# Fitting a minibinder to a charged helical surface

How does a binder grip a surface where charges and nonpolar patches sit side by side? This site, on a stress-response A/B barrel domain-containing protein from Ophiocordycipitaceae, mixes lysine and glutamate with alanine and glycine along one helix, while a neighbouring helix adds aromatic rings. Covering it displaces water from charged groups, a cost that new interactions must repay.

Target sequence: MAKMTIFHIVLFQFKEGLSKAEVKAASEGMVAIDTKCLHPKTKRPYVRNRMGGINNSPEGRARGMTHGYICEFDNEEDRIYYLEEDPAHKEWVQHVKPYLAGAQVVDFVPGVHV

Starting minibinder, 66 residues: MTKEEFKEKILELFDDALKEDNEKSFKAAFHFFSYMAKDYRSKGFSEEIDKLSEELIKKYKEEKNQ

This is the structural model for those sequences.
Amino acid sequence: MAKMTIFHIVLFQFKEGLSKAEVKAASEGMVAIDTKCLHPKTKRPYVRNRMGGINNSPEGRARGMTHGYICEFDNEEDRIYYLEEDPAHKEWVQHVKPYLAGAQVVDFVPGVHV
Amino acid sequence: MTKEEFKEKILELFDDALKEDNEKSFKAAFHFFSYMAKDYRSKGFSEEIDKLSEELIKKYKEEKNQ
Repeated sequence: MAKMTIFHIVLFQFKEGLSKAEVKAASEGMVAIDTKCLHPKTKRPYVRNRMGGINNSPEGRARGMTHGYICEFDNEEDRIYYLEEDPAHKEWVQHVKPYLAGAQVVDFVPGVHV
Repeated sequence: MTKEEFKEKILELFDDALKEDNEKSFKAAFHFFSYMAKDYRSKGFSEEIDKLSEELIKKYKEEKNQ
């Protein structure tokens, strides 16, 4: 089967008025949850290459998004489990939500344009 | 992340919280520490986590006593 890696991009707008430590803790936590996300069958990490940080784009096209994060899933089943079932993901979403004014998500498979 | 990377990140977070010197900053730093420490304890690094916790508490108390 051809590899159908899914890239998962999340942009956060953190609320104004948060302290530097609050933003840093939340941002580090967003990157770090991959170590807590374990596949329901293999019991191994399945969220690949998670990384992210502050939006430092100079172009003026951020539309309020202050931070960006990316990871990969090996397949659609893993993405569905992450989004809908994974207890570490659910716990993190509840934890981070009060810090956010907004979020945007874009997913793609490399090379699939239509 | 490795336990070494975690230690570096949490010490940096505590330093930021000390500079900001407000309750919400320390609360966020302690929460992140507690959240990640559980994972490292389950991997057998409880002694290292205990030492790190003691270091963080000491840093906090020293700053509050100045």

All structures and binding effects described here are computed predictions, not measurements. Each mutant is made from and compared with the parent, the best design so far. Target residues are always labelled as such, and all others belong to the binder.

## The target's Lys24 to Lys36 stretch

The binder bearing Met36Leu is predicted to engage the target less tightly than the parent does. Met36, on binder helix 2, rests against target Ala32, and the mutant has no reliable bound position. Branched leucine may fit poorly where slender methionine can bend.

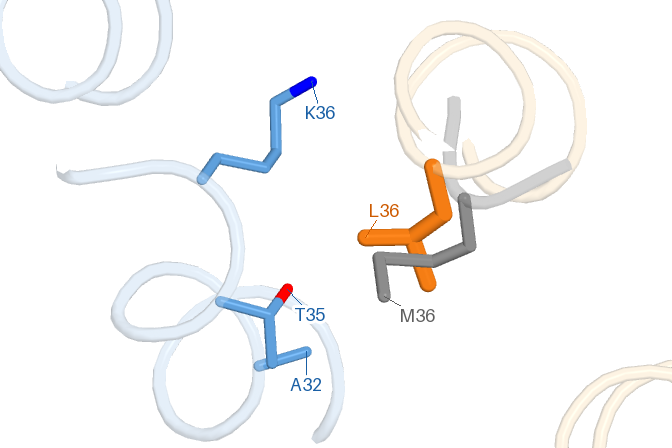
Met36Leu beside target Ala32, Thr35 and Lys36, with the old side chain gray, the new one orange and target residues blue. Dashes in these pictures mark polar contacts in a single prediction; only those that persist from model to model count as bonds in the text.

As a variant of the parent, Glu12Arg + Asp16Glu is a far weaker predicted binder. Both original acids, on binder helix 1, form salt bridges with target Lys24. The mutant cannot be placed confidently; charge reversal at position 12 is a plausible cause, but the edits are not separated.

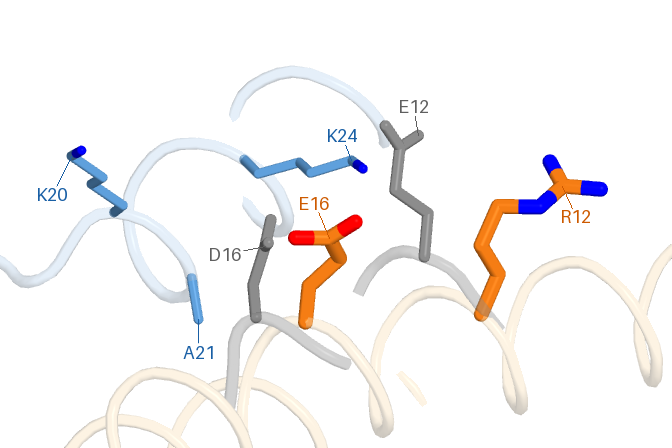
Glu12Arg + Asp16Glu near target Lys20, Ala21 and Lys24.

Swap in Asp39Thr and the design ends up a weaker binder in the model. Asp39, on helix 2, only grazes target Thr35 and Lys36, and the mutant's placement is uncertain, so the contacts explain little.

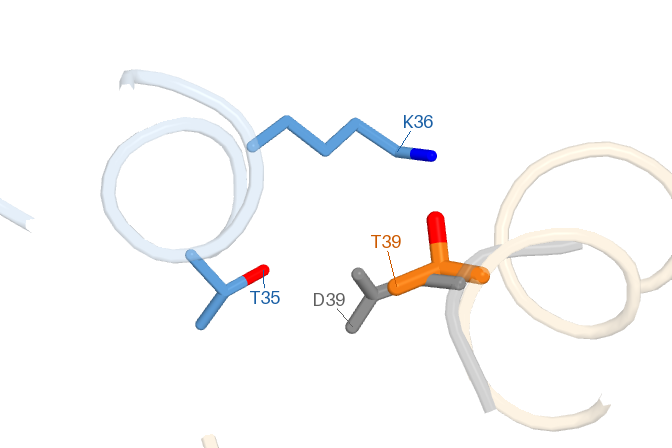
Asp39Thr, overlaid on the parent's pose, near target Thr35 and Lys36.

With Glu12Met, predicted affinity is greatly diminished. Neutral methionine cannot reproduce the salt bridge to target Lys24, and no dependable complex emerges. This single edit suggests that negative charge at position 12 matters.

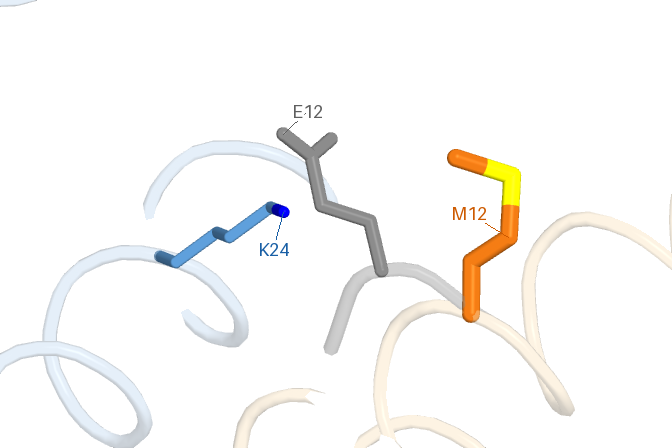
Glu12Met opposite target Lys24.

Should Lys9Arg be made, recognition of the target is expected to improve, and this mutant becomes the parent. On helix 1, arginine keeps lysine's salt bridge to target Glu28, though not its packing, and its broad guanidinium group may pair better with the carboxylate. The contacts alone do not explain the gain, since the model also loses the Glu12 bridge, the His31 hydrogen bond to target His95 and Tyr35's contact with target Glu91.

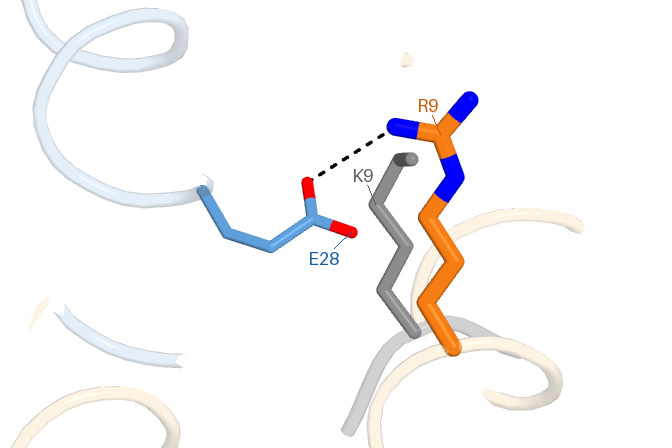
Lys9Arg opposite target Glu28.

The binder bearing Met36Leu, now alongside Arg9, is predicted to engage the target far less tightly than its parent. Once again, replacing the methionine that lies against target Ala32 leaves no trustworthy pose. Hydrophobicity alone seems insufficient here.

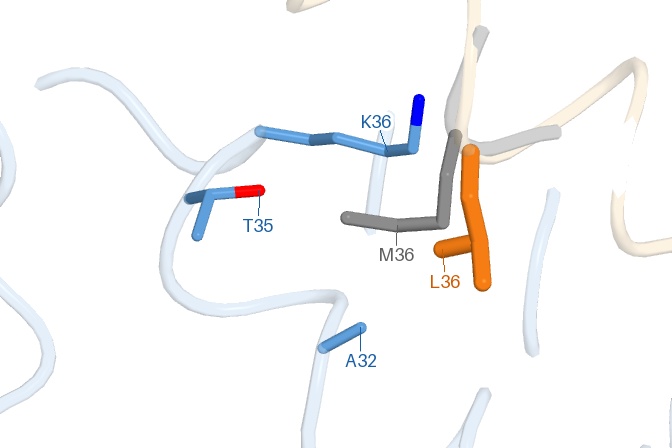
Met36Leu, overlaid on the parent's pose, beside target Ala32, Thr35 and Lys36.

## The middle of binder helix 1

As a variant of the parent, Leu13Ile is a stronger predicted binder and is carried forward. Both isomers lie against target Ala21, Lys24 and Ala25, but nearby Asp16 now gains packing against target Ala21 and Lys24. Branching closer to the backbone may let the helices settle together more snugly.

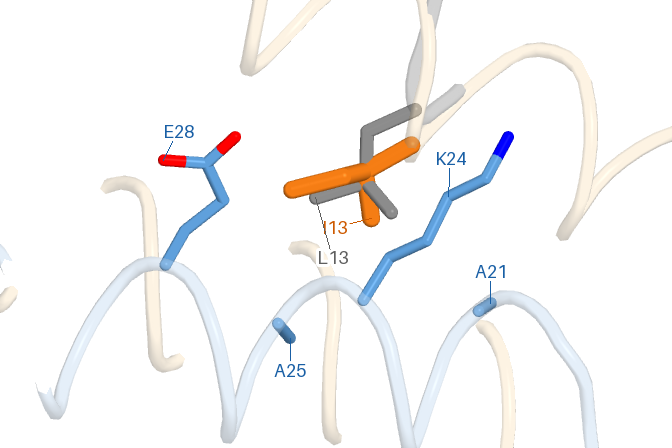
Leu13Ile among target Ala21, Lys24, Ala25 and Glu28.

Swap in Asp16Pro and the modelled binder ends up far weaker, with no clear docking position. Asp16 touches target Ala21 and bridges to target Lys24. Proline lacks both that charge and a backbone amide hydrogen, so it probably disturbs the helix itself.

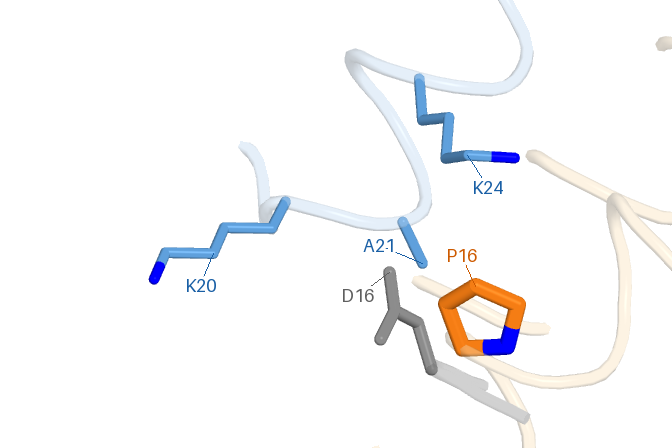
Asp16Pro near target Lys20, Ala21 and Lys24.

## The two ends of the target helix

With Asn22Glu + Asp39Thr + Glu47Lys, predicted affinity improves, and all three edits enter the parent. Loop residue 22 now brushes target Ser19, while residue 47, on helix 3, makes no steady contact in either form. Position 39 trades a hydrogen bond to target Thr35, plus packing and a salt bridge with target Lys36, for a hydrogen bond to that lysine. Met1 gains contacts with target Ala32 and Thr35, and Met36 with target Thr35. Since Asp39Thr alone hurts the starting design, its effect may depend on context, or its companions may outweigh it.

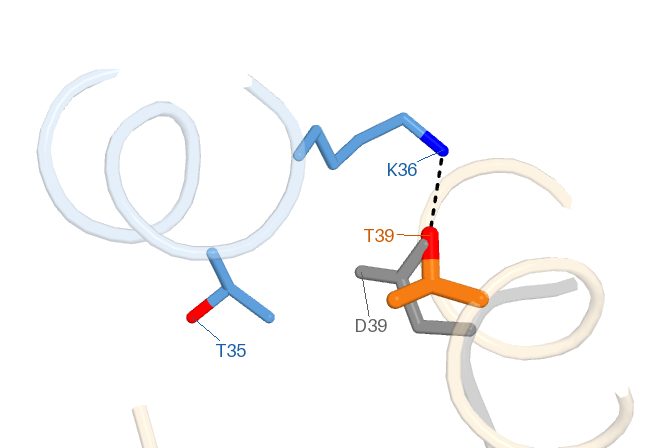
Asp39Thr beside target Thr35 and Lys36.

Should Ile13Val + Glu20Arg + Glu22Asp be made, recognition is expected to deteriorate sharply. In the parent, Ile13 nestles against the target helix, Glu22 skims target Ser19, and Glu20 hydrogen-bonds to that serine and the backbone of target Lys20 and Ala21. An acid suits the exposed amides at the start of a helix, whereas arginine does not. With three edits and no reliable pose, however, the blame cannot be assigned.

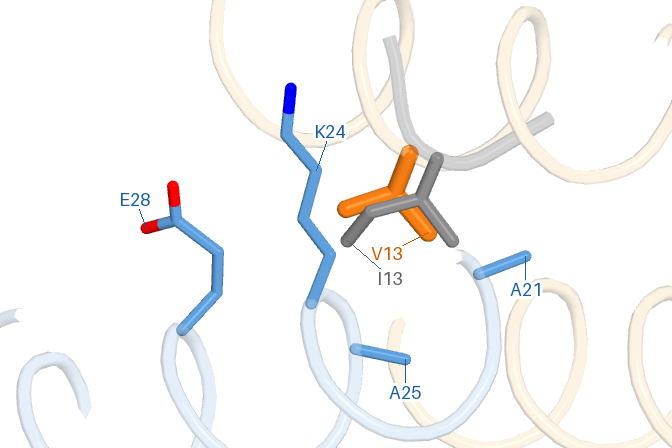
Ile13Val among target Ala21, Lys24, Ala25 and Glu28.

The binder bearing Arg9Glu + Met36Gln is predicted to hold the target far less tightly than the parent does. Position 9 exchanges its salt bridge with target Glu28 for a close approach of like charges. Gln36 still meets target Ala32 but loses target Thr35 and Lys36, and Met1 loses its backbone hydrogen bond to target Thr35. Repulsion and reduced packing could both contribute.

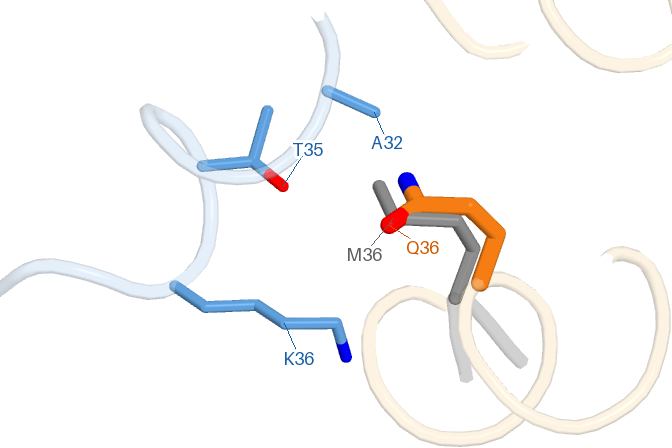
Met36Gln beside target Ala32, Thr35 and Lys36.

As a variant of the parent, Asp16Leu + Tyr35Phe is a stronger predicted binder and takes its place. Leu16 gives up aspartate's salt bridge and lies across target Lys20, Ala21 and Lys24, plausibly using the lysines' nonpolar stems. Glu12 regains its bridge to target Lys24, while Ile13 loses touch with target Ala21. On helix 2, Phe35 keeps tyrosine's contacts with target Lys36 and Trp92 and adds target Glu91. Either edit, or both, may supply the gain.

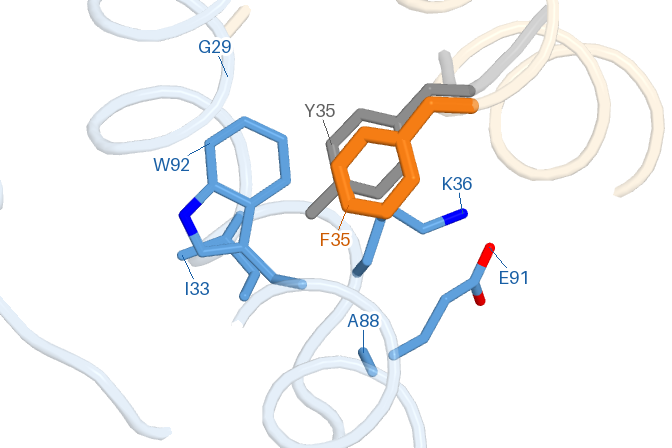
Tyr35Phe among target residues including Ile33, Lys36, Glu91 and Trp92.

Swap in Tyr40Met and the mutant is predicted to bind about like the parent, which stays in place. Tyr40, on helix 2, scarcely reaches target Thr35, and methionine makes no lasting contact, so there seems little to lose.

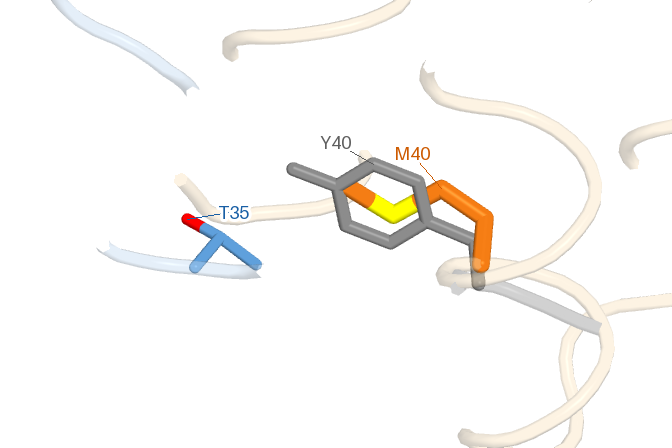
Tyr40Met near target Thr35.

## Across binder helices 1 and 2

With Glu12Lys + Leu16Tyr + Lys24Met, computed affinity falls steeply, and the bound arrangement is uncertain. The edits reverse the charge facing target Lys24 and enlarge the side chain over target Ala21. They also remove the binder's own Lys24, on helix 2, which bridges to target Glu22 and hydrogen-bonds to the backbone of target Gly17. Any of these could be costly.

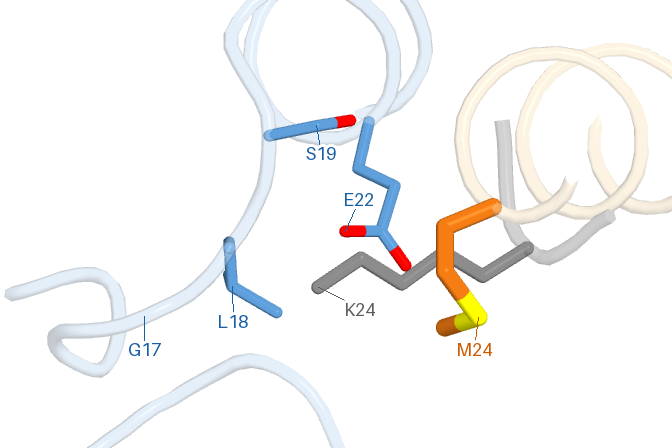
Binder Lys24Met near target Gly17, Leu18, Ser19 and Glu22.

Should Glu12Ala + Ile13Phe + Ala17Arg be made, recognition is expected to deteriorate greatly. In the parent, Glu12 pairs with target Lys24, Ile13 fits against target Lys24, Ala25 and Glu28, and Ala17 just reaches target Ala21. No convincing pose emerges, perhaps because helix 1 both loses an acid and gains bulk where space is short.

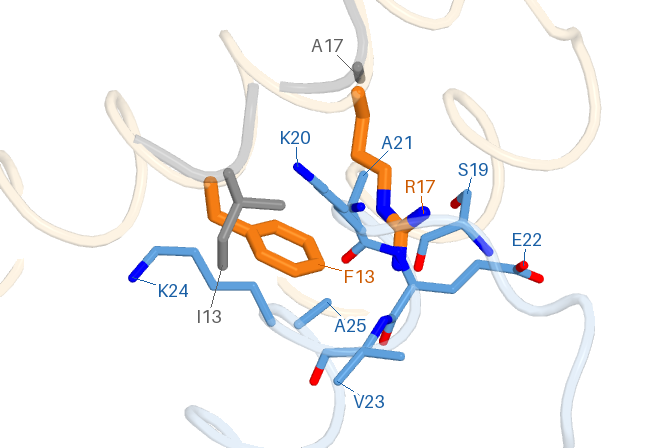
Ile13Phe + Ala17Arg, overlaid on the parent's pose, against target Ser19 through Ala25.

The binder bearing Met36His is predicted to engage the target far less tightly than the parent does. Histidine keeps target Ala32 and reaches target Gly29, but abandons target Thr35 and Lys36. Although Phe32 gains contact with target Ala25, Thr39 loses its hydrogen bond to target Lys36. A rigid, polar ring apparently cannot match methionine's flexible reach.

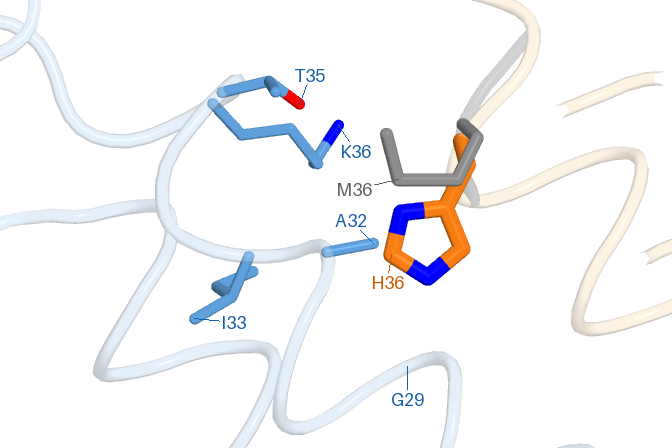
Met36His among target Gly29, Ala32, Ile33, Thr35 and Lys36.

As a variant of the parent, Glu20Asp + His31Gly is a weaker predicted binder. The shorter acid keeps its charge but loses the hydrogen bonds to the backbone of target Lys20 and Ala21. Glycine forfeits histidine's packing and hydrogen bond with target His95, and may loosen helix 2. Their shares of the loss are unknown.

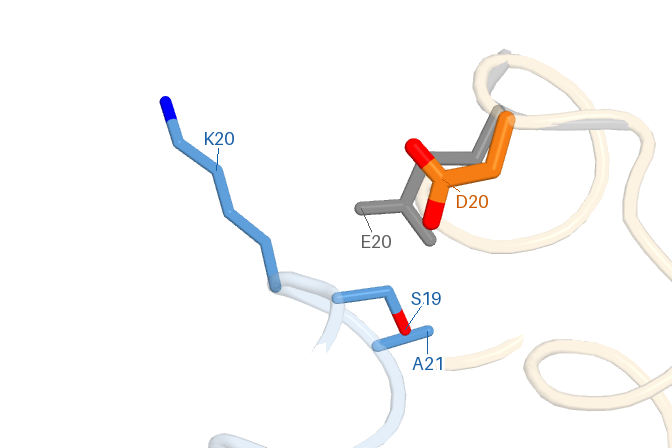
Glu20Asp near target Ser19, Lys20 and Ala21.

Swap in Arg9Phe + Lys24Arg + Ala28Glu and the modelled binder ends up far weaker. Arg24 preserves lysine's contacts, and residue 28, on helix 2, still touches target Glu22 while adding hydrogen bonds to target His95 and Tyr99. However, Phe9 meets target Glu28 without a salt bridge, and Ile13 no longer touches that residue. The lost charge pair, or the new acid beside target Glu22, may outweigh the added bonds.

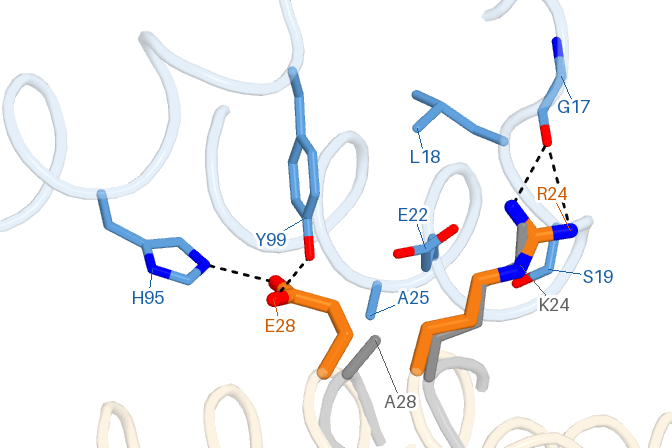
Lys24Arg + Ala28Glu near target residues including Gly17, Glu22, His95 and Tyr99.

## The interface as a whole

The best design carries Lys9Arg + Leu13Ile + Asp16Leu + Asn22Glu + Tyr35Phe + Asp39Thr + Glu47Lys. It is predicted to bind far better than the starting design, with a confidently modelled interface.

Final sequence: MTKEEFKERILEIFDLALKEDEEKSFKAAFHFFSFMAKTYRSKGFSKEIDKLSEELIKKYKEEKNQ

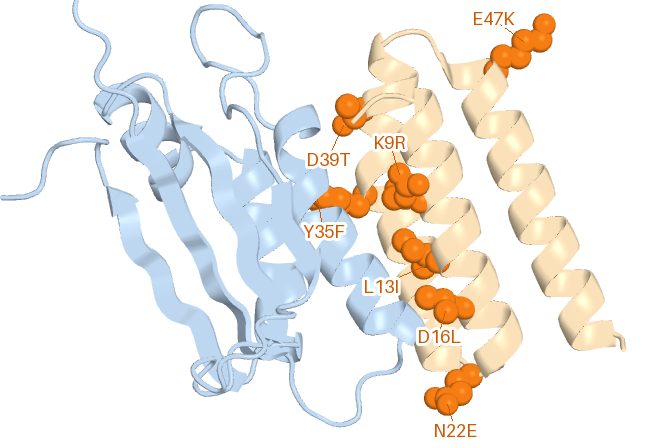
The final complex, with the target pale blue, the binder pale orange and side chains that differ from the start as orange spheres.

On helix 1, the predictions favor aliphatic packing flanked by complementary charges: arginine at 9 for target Glu28, glutamate at 12 near target Lys24, and isoleucine at 13. Leucine at 16 and a glutamate at 20, long enough to reach the target backbone, also appear suitable, though the evidence comes from combined edits.

On helix 2, the clearest predicted preference is flexible methionine at 36. The best model also uses lysine at 24 for target Glu22, serine at 25 for target Ser19, histidine at 31 for target His95, phenylalanines at 32 and 35 for packing, and threonine at 39 for target Lys36, although that threonine is unfavorable alone in the starting design.

The predictions argue against proline at 16, removing the acid at 12, and branched or ring-shaped replacements at 36. More tentatively, they disfavor like charges facing each other and extra bulk at 13 and 17.